The starting design was a 63-residue minibinder that laid two helices against a HIT domain-containing protein from Alteromonadaceae. All structures and changes in binding described here are computational predictions, not experimental observations.

Target sequence: MSSPDHGFVLHPCLEADSVFVCRLALCQVRLSLDANYPWLLLIPELSNLKELHHMSHKQQQLLTKESQILATAIENCFEPDKLNIASLGNVVPQLHVHHIARYTSDLAWPAPVWGHSPAGVYNEEVLEKRIEHINQHILETRKGL

Starting design: VKKYDLDQPIFMIEQVGEAAKIVIRLLKRAEAAGGPSPELRRKILRYIRMAMRILKEVDESLQ

Computed backbone of the complex, before any changes:
């Protein structure tokens, strides 16, 4: 009863547009189904959470640590030129923090990915391999931190 | 930390638990639908394979 996760429900759009990768202490990690970019979502499993600053100080510290784990794993897994890390909640108000590997050669560079092109579609074999690959890097990165 | 730091194997087994929860939910969905569609079957197998990989890694790490 005291667990805040008792009432957490993943927003339907996040469930429809991404696939589960792993769960950390506070957040779940999901891979966006837009194949154009290696695009991960970090989602704190707290009920009714819309804004980062509504989290307790301790929860914000956990989020930052888990973002560090995810960002480091993305660097090692995808070797991007840059990471884009952002929260945009106008359509999906449930707090989710994007972590997007960007390349100077990618489709939207140098623009943000939002609104640039229709989502790419994963080949199933490629999707499965990417999920396994990033999952493995996250678990290893967490080990070292 | 002690010479036997088991934090990582415990964490990895917890990931197997998360994968199992997903598989259970998907199997229940398939049961309600009269069997898994090819897409649902692929999703179920994805998480079974993830769990198997993690279990193998934990097994090797405890050798």
């Amino acid at each position: 009863m005291s667990s805040p996760d008792h009432g957490f429900v993943l927003h339907p759009c996040l469930e429809a547009d991404s696939v589960f990768v792993c769960r950390l202490a506070l957040c779940q990690v999901r891979l966006s189904l837009d194949a154009n970019y290696p695009w991960l979502l970090l989602i704190p499993e707290l009920s009714n959470l819309k804004e980062l600053h509504h989290m307790s100080h301790k929860q914000q510290q956990l989020l930052t640590k888990e973002s560090q784990i995810l960002a480091t794993a993305i660097e090692n897994c995808f070797e991007p030129d840059k990471l884009n890390i952002a929260s945009l909640g106008n359509v999906v108000p449930q707090l989710h923090v994007h972590h997007i590997a960007r390349y100077t050669s990618d489709l939207a560079w140098p623009a943000p990915v939002w609104g640039h092109s229709p989502a790419g579609v994963y080949n199933e074999e490629v999707l499965e391999k990417r999920i396994e690959h990033i999952n493995q890097h996250i678990l290893e990165t967490r080990k070292g931190l | 930390v002690k010479k036997y730091d088991l934090d990582q194997p415990i964490f990895m087994i917890e990931q197997v638990g998360e994968a199992a929860k997903i598989v259970i939910r998907l199997l229940k969905r398939a049961e309600a639908a009269g069997g898994p569609s090819p897409e649902l079957r692929r999703k179920i197998l994805r998480y079974i394979r993830m769990a198997m990989r993690i279990l193998k890694e934990v097994d090797e790490s405890l050798q």

The binder's first helix ran from the target's L139, R142 and K143, at the end of a helix, across a strand carrying target F20 and R23. Its second helix also touched target F20 and faced three of the target's arginine-paired glutamates, E124, E128 and E132.

## Trial 1: position 47

The first mutation was Y to F at position 47, in the second helix. The tyrosine lay against target F20 and hydrogen-bonded to its backbone. The change was predicted to be strongly deleterious and was dropped. No reliable bound arrangement emerged. Phenylalanine lacks only the hydroxyl, suggesting that the hydrogen bond helped position the binder.

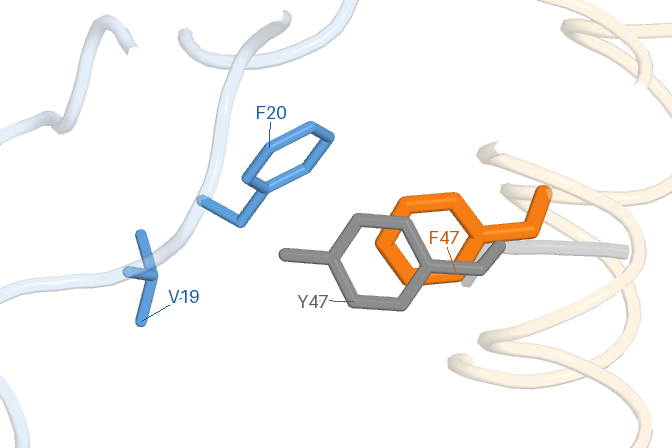
Y to F at binder position 47 beside target V19 and F20, with the old side chain gray, the new one orange and target residues blue. In every panel, a dashed line is a polar contact in that particular model; the text follows the consensus of the predictions, so the two can differ.

## Trial 2: position 25

R to E at position 25 replaced a first-helix arginine that formed a salt bridge with target E15. The variant was predicted to bind more tightly and became the best design so far. The glutamate made no lasting target contact, but binder M12 gained packing against target L139, and binder R46 switched from target E124 to E128. Other contacts disappeared, so the reason for the gain was unclear.

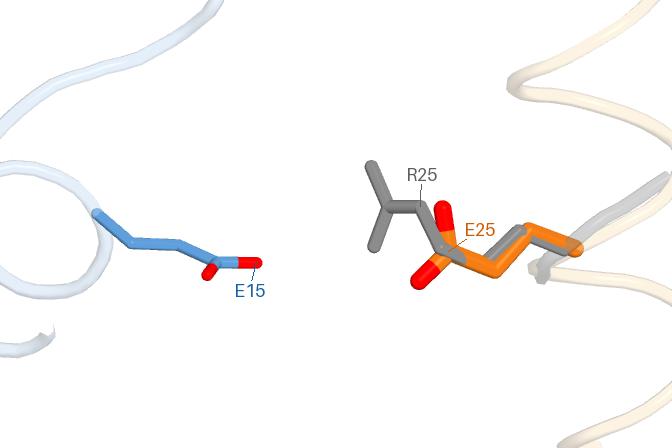
R to E at binder position 25, with target E15.

## Trial 3: positions 8 and 57

Two mutations came together, Q to E at position 8 and E to K at position 57. The glutamine hydrogen-bonded to target R142 and the L139 backbone and rested against K143, while the glutamate only grazed target Q136. The predicted effect was positive, and both were kept. Binder E8 formed a salt bridge with target K143, and binder K57 with target E132. Each complemented the local charge, although their contributions could not be separated.

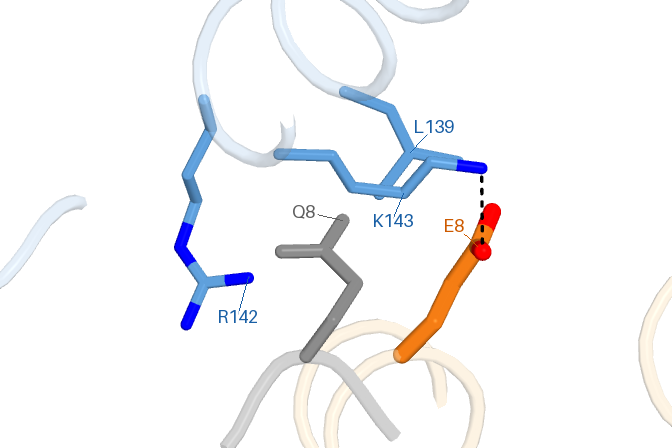
Q to E at binder position 8, with target L139, R142 and K143.

## Trial 4: position 24

I to V at position 24 shortened a first-helix residue with no persistent target contact. This was predicted to be neutral and was not adopted. Valine also stayed clear of the target, so the missing carbon probably mattered little to the interface.

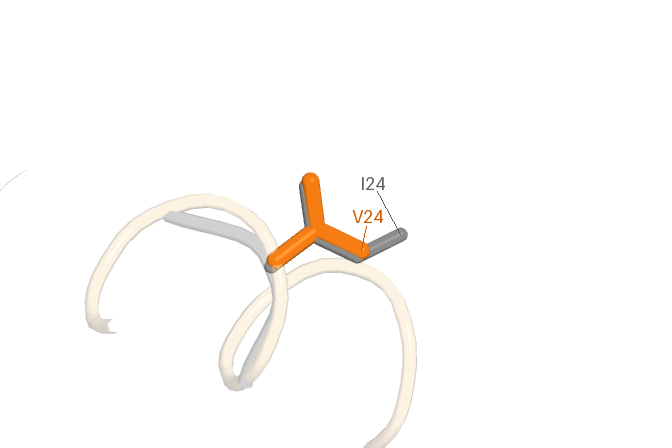
I to V at binder position 24, with no target residue near enough to draw.

## Trial 5: position 53

R to E at position 53 reversed a second-helix charge that bridged to target E128 and E132. The variant was inferior by the score and was discarded. Both salt bridges vanished, and the new carboxylate sat near target E132. This acidic patch appeared to favor a positive partner.

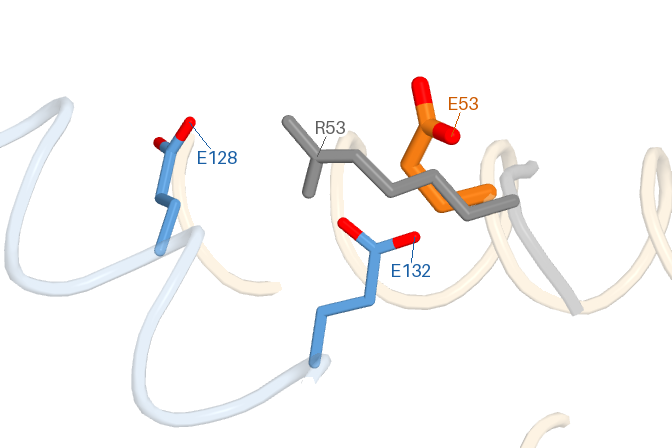
R to E at binder position 53, with target E128 and E132.

## Trial 6: position 53

R to L at position 53 exchanged the same doubly bridged arginine for a hydrophobic residue. This variant was predicted to bind much more weakly and was rejected. Leucine merely brushed target E132. Since an uncharged residue fared even worse than glutamate, the shared problem was probably the lost salt bridges more than repulsion.

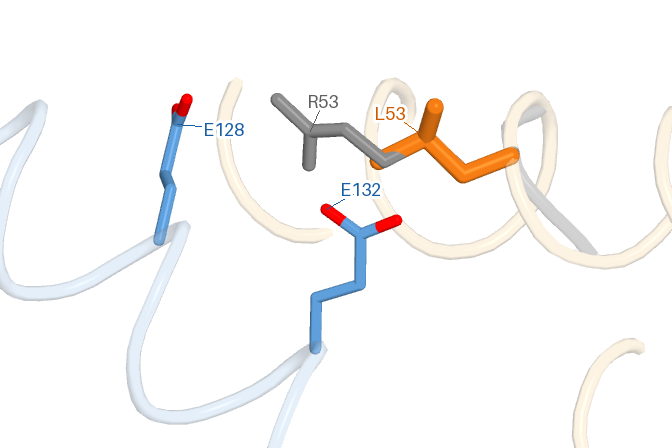
R to L at binder position 53, with target E128 and E132.

## Trial 7: position 46

R to M at position 46 replaced a second-helix arginine that paired with target E124 and leaned on L127 and E128. The predicted effect was negligible, and arginine stayed. Methionine kept the packing against target L127 and E128 and added V19. Nonpolar contact may have compensated for the lost salt bridge.

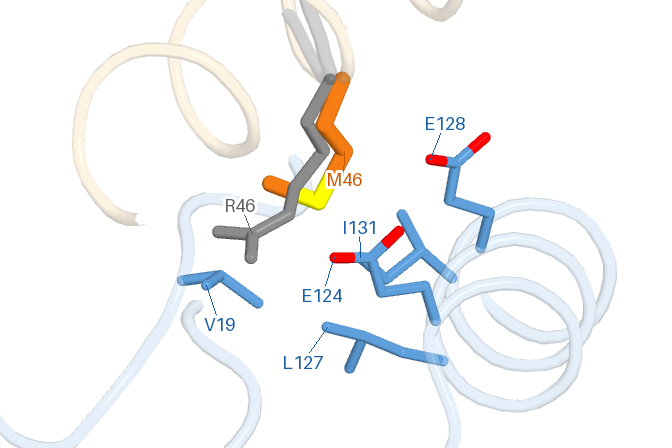
R to M at binder position 46, with target V19, E124, L127, E128 and I131.

## Trial 8: positions 8 and 15

E to K at position 8 was combined with Q to D at position 15, both in the first helix. The glutamate touched target L139 and paired with K143; the glutamine touched target C22 and hydrogen-bonded to the R23 backbone. The pair was far inferior by the score and was dropped. The binder could not be placed with confidence. Lysine may have been repelled by target K143, or aspartate may have been too short to reach the strand.

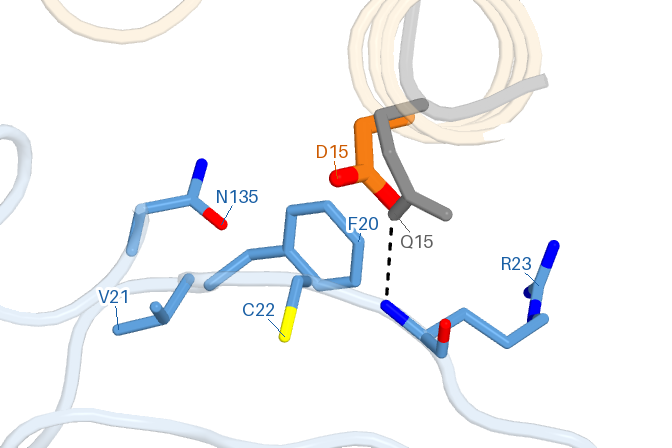
Q to D at binder position 15, with target F20, V21, C22, R23 and N135.

## Trial 9: position 50

M to Q at position 50 altered a second-helix residue resting against target F20. The mutation was predicted to be deleterious and was not kept. Glutamine gave up that contact and hydrogen-bonded to the backbone of target V21. The new bond apparently did not repay the cost of putting a polar amide in a hydrophobic site.

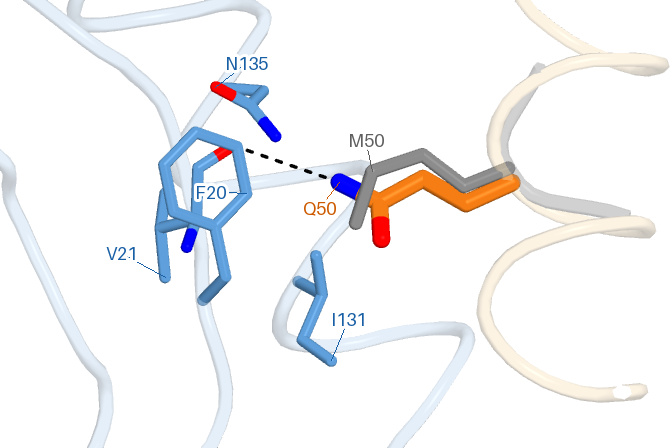
M to Q at binder position 50, with target F20, V21, I131 and N135.

## Trial 10: position 7

D to L at position 7 replaced an aspartate near the start of the first helix that formed a salt bridge with target R142. The variant was predicted to bind more weakly, so aspartate remained. Leucine found no stable partner, and the loss of the charge pair was the likely cause.

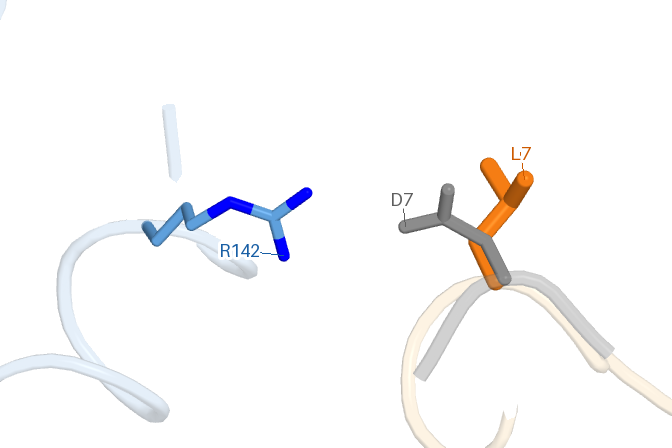
D to L at binder position 7, with target R142.

## Trial 11: position 46

R to K at position 46 kept the charge of the arginine that bridged to target E124 and packed against L127 and E128. The predicted effect was strongly negative, and the mutation was rejected. No dependable binding position was found. Because methionine had been tolerated, packing may have mattered more here than charge, though the contacts did not explain so large a loss.

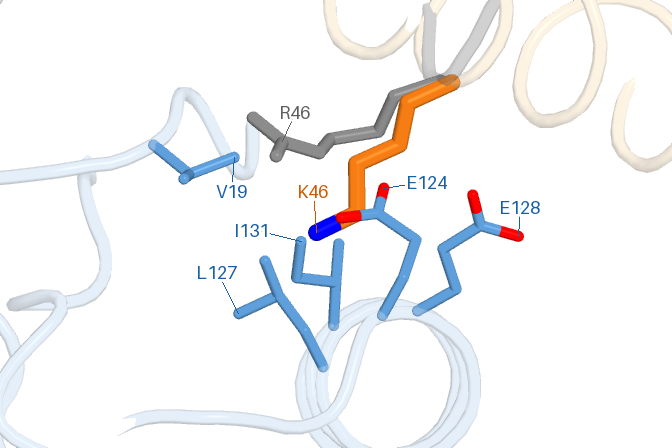
R to K at binder position 46, with the variant overlaid on the earlier design's pose beside target V19, E124, L127, E128 and I131.

## Trial 12: position 47

Y to S at position 47 removed the ring that lay against target F20, along with the hydroxyl placed to bond to its backbone. The variant was inferior by the score and was set aside. Serine made no steady contact, presumably being too short. Both replacements thus pointed to the hydrogen bond, although why serine cost less than phenylalanine was unexplained.

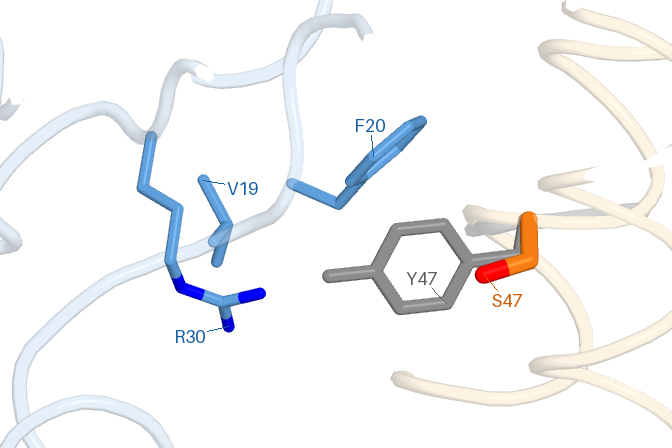
Y to S at binder position 47, with target V19, F20 and R30.

## Trial 13: position 19

A to I at position 19 enlarged a first-helix residue that had no consistent target contact. This was predicted to be beneficial and gave a new best design so far. Isoleucine reached target F20, probably filling space beside the ring. Binder M50 also gained contact with target I131, and binder K43 and R49 formed salt bridges with target E15 and E124, respectively.

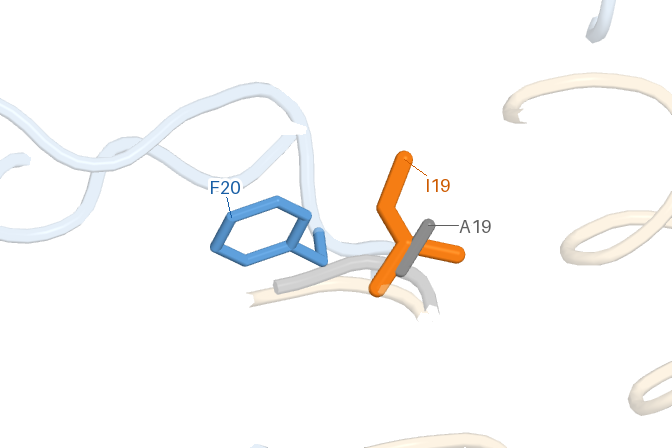
A to I at binder position 19, with target F20.

## Trial 14: positions 11 and 29

F to T at position 11 accompanied R to H at position 29, both in the first helix. The phenylalanine nestled against target L24, L139 and R142, and the arginine paired with target E15. The variant was predicted to bind far more weakly, and neither mutation was kept. Threonine touched only target L139, histidine had no lasting contact, and binder D7 and Q15 lost contacts too. The helix had probably loosened, but neither mutation could be blamed alone.

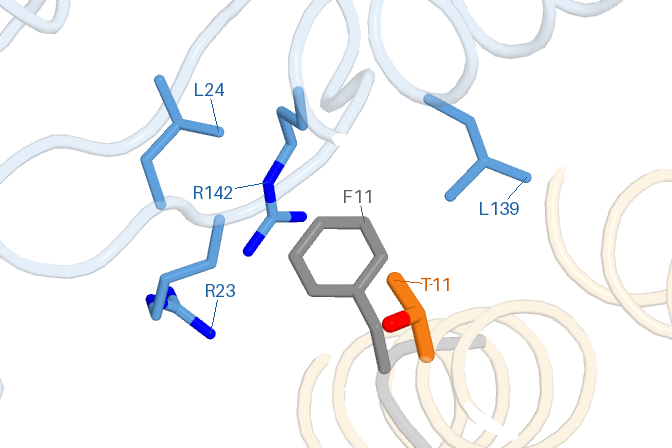
F to T at binder position 11, with target R23, L24, L139 and R142.

## Trial 15: position 59

D to Y at position 59 changed a residue late in the second helix that did not engage the target. By the score the variant was essentially equivalent, and it was not carried forward. Tyrosine found no partner either, which likely explained the indifference.

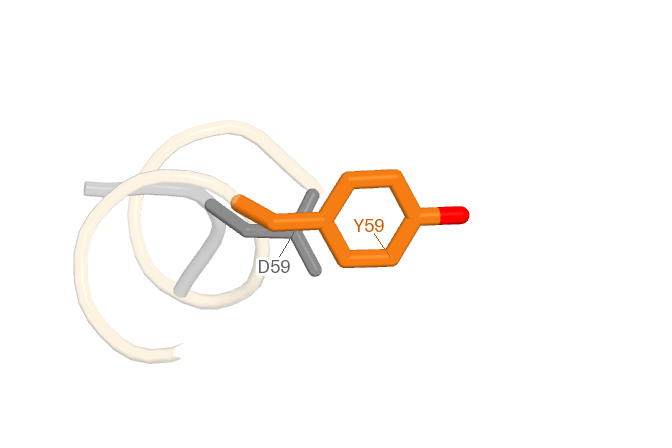
D to Y at binder position 59, with no target residue near enough to draw.

## Trial 16: position 24

I to V at position 24 was tried again, now alongside binder I19. The isoleucine at position 24 still lacked a steady target contact. The mutation was predicted to be neutral and was left out. Valine made no lasting contact either, consistent with a position outside the interface.

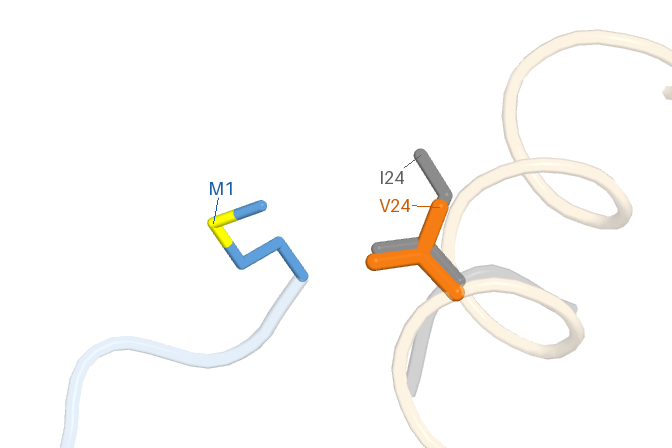
I to V at binder position 24, with target M1.

## Trial 17: position 9

P to L at position 9 replaced a first-helix proline that had no regular contact with the target. The variant was superior by the score and became the best design so far. Leucine made no such contact itself, but binder Y4 now hydrogen-bonded to target Q136 and packed against L139, while binder D5 paired with target K143. Removing proline's backbone constraint may have let the preceding loop settle onto the target.

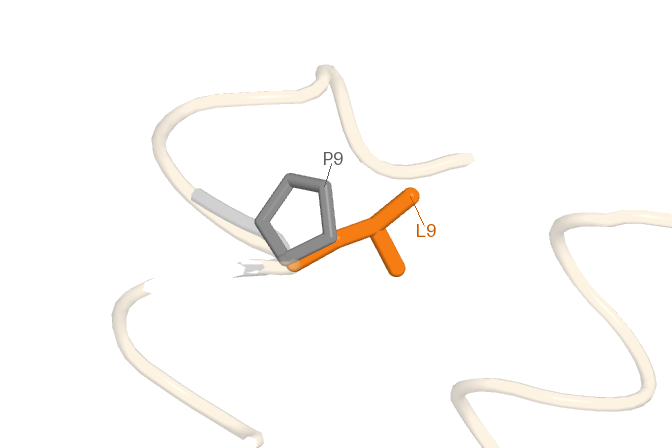
P to L at binder position 9, with no target residue near enough to draw.

## Trial 18: position 18

E to G at position 18 removed a first-helix side chain lying against target F20 and R23. This was predicted to be strongly deleterious and was rejected. Glycine scarcely reached either residue, and binder Y4 lost its hold on target Q136 and L139. Lost packing and glycine's tendency to destabilize helices could both have contributed.

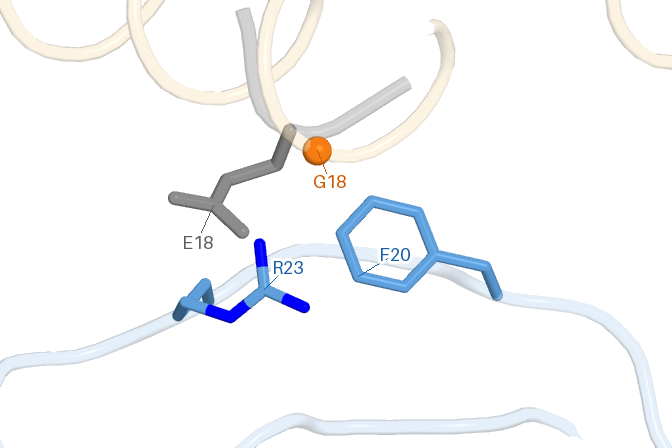
E to G at binder position 18, with target F20 and R23.

## The resulting design

The best design overall came from trial 17. It carried Q to E at position 8, P to L at position 9, A to I at position 19, R to E at position 25 and E to K at position 57. It was far superior to the start by the score, and its interface was predicted with confidence.

Final design: VKKYDLDELIFMIEQVGEIAKIVIELLKRAEAAGGPSPELRRKILRYIRMAMRILKKVDESLQ

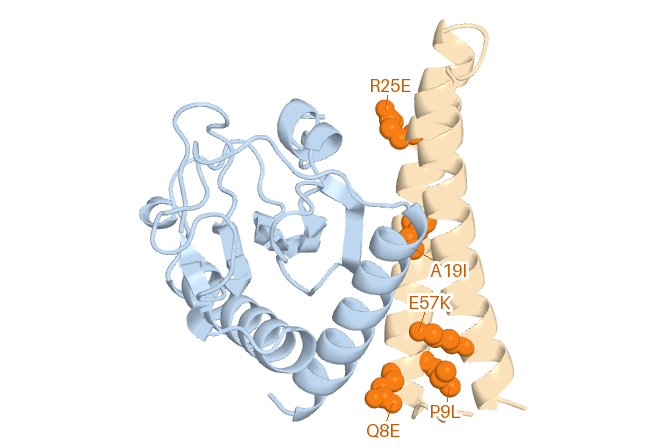
The whole final complex, with the target pale blue, the binder pale orange and the side chains that differ from the start as orange spheres.

## What this target wants

The predictions favored close packing around target F20, supplied by binder E18, I19, I22 and Y47, with the tyrosine also bonding to the target's backbone. Binder position 50 did better with hydrophobic methionine than with glutamine, and position 46 accepted arginine or methionine. Binder F11 covered the patch at target L24 and L139, and binder Q15 bonded to the strand, though both were changed only in paired mutations.

Around this core, the predictions favored complementary charges: binder R53 facing target E128 and E132, and binder D7 facing target R142. Binder E8 and K57 fitted that pattern, but were supported only jointly. Away from direct contact, leucine was preferred to proline at binder position 9, and glutamate to arginine at position 25.

The predictions argued against removing the binder's charges at positions 7 and 53, placing glycine at 18 or shrinking the tyrosine at 47. Even conservative swaps, Y to F at position 47 and R to K at position 46, were among the changes most strongly disfavored.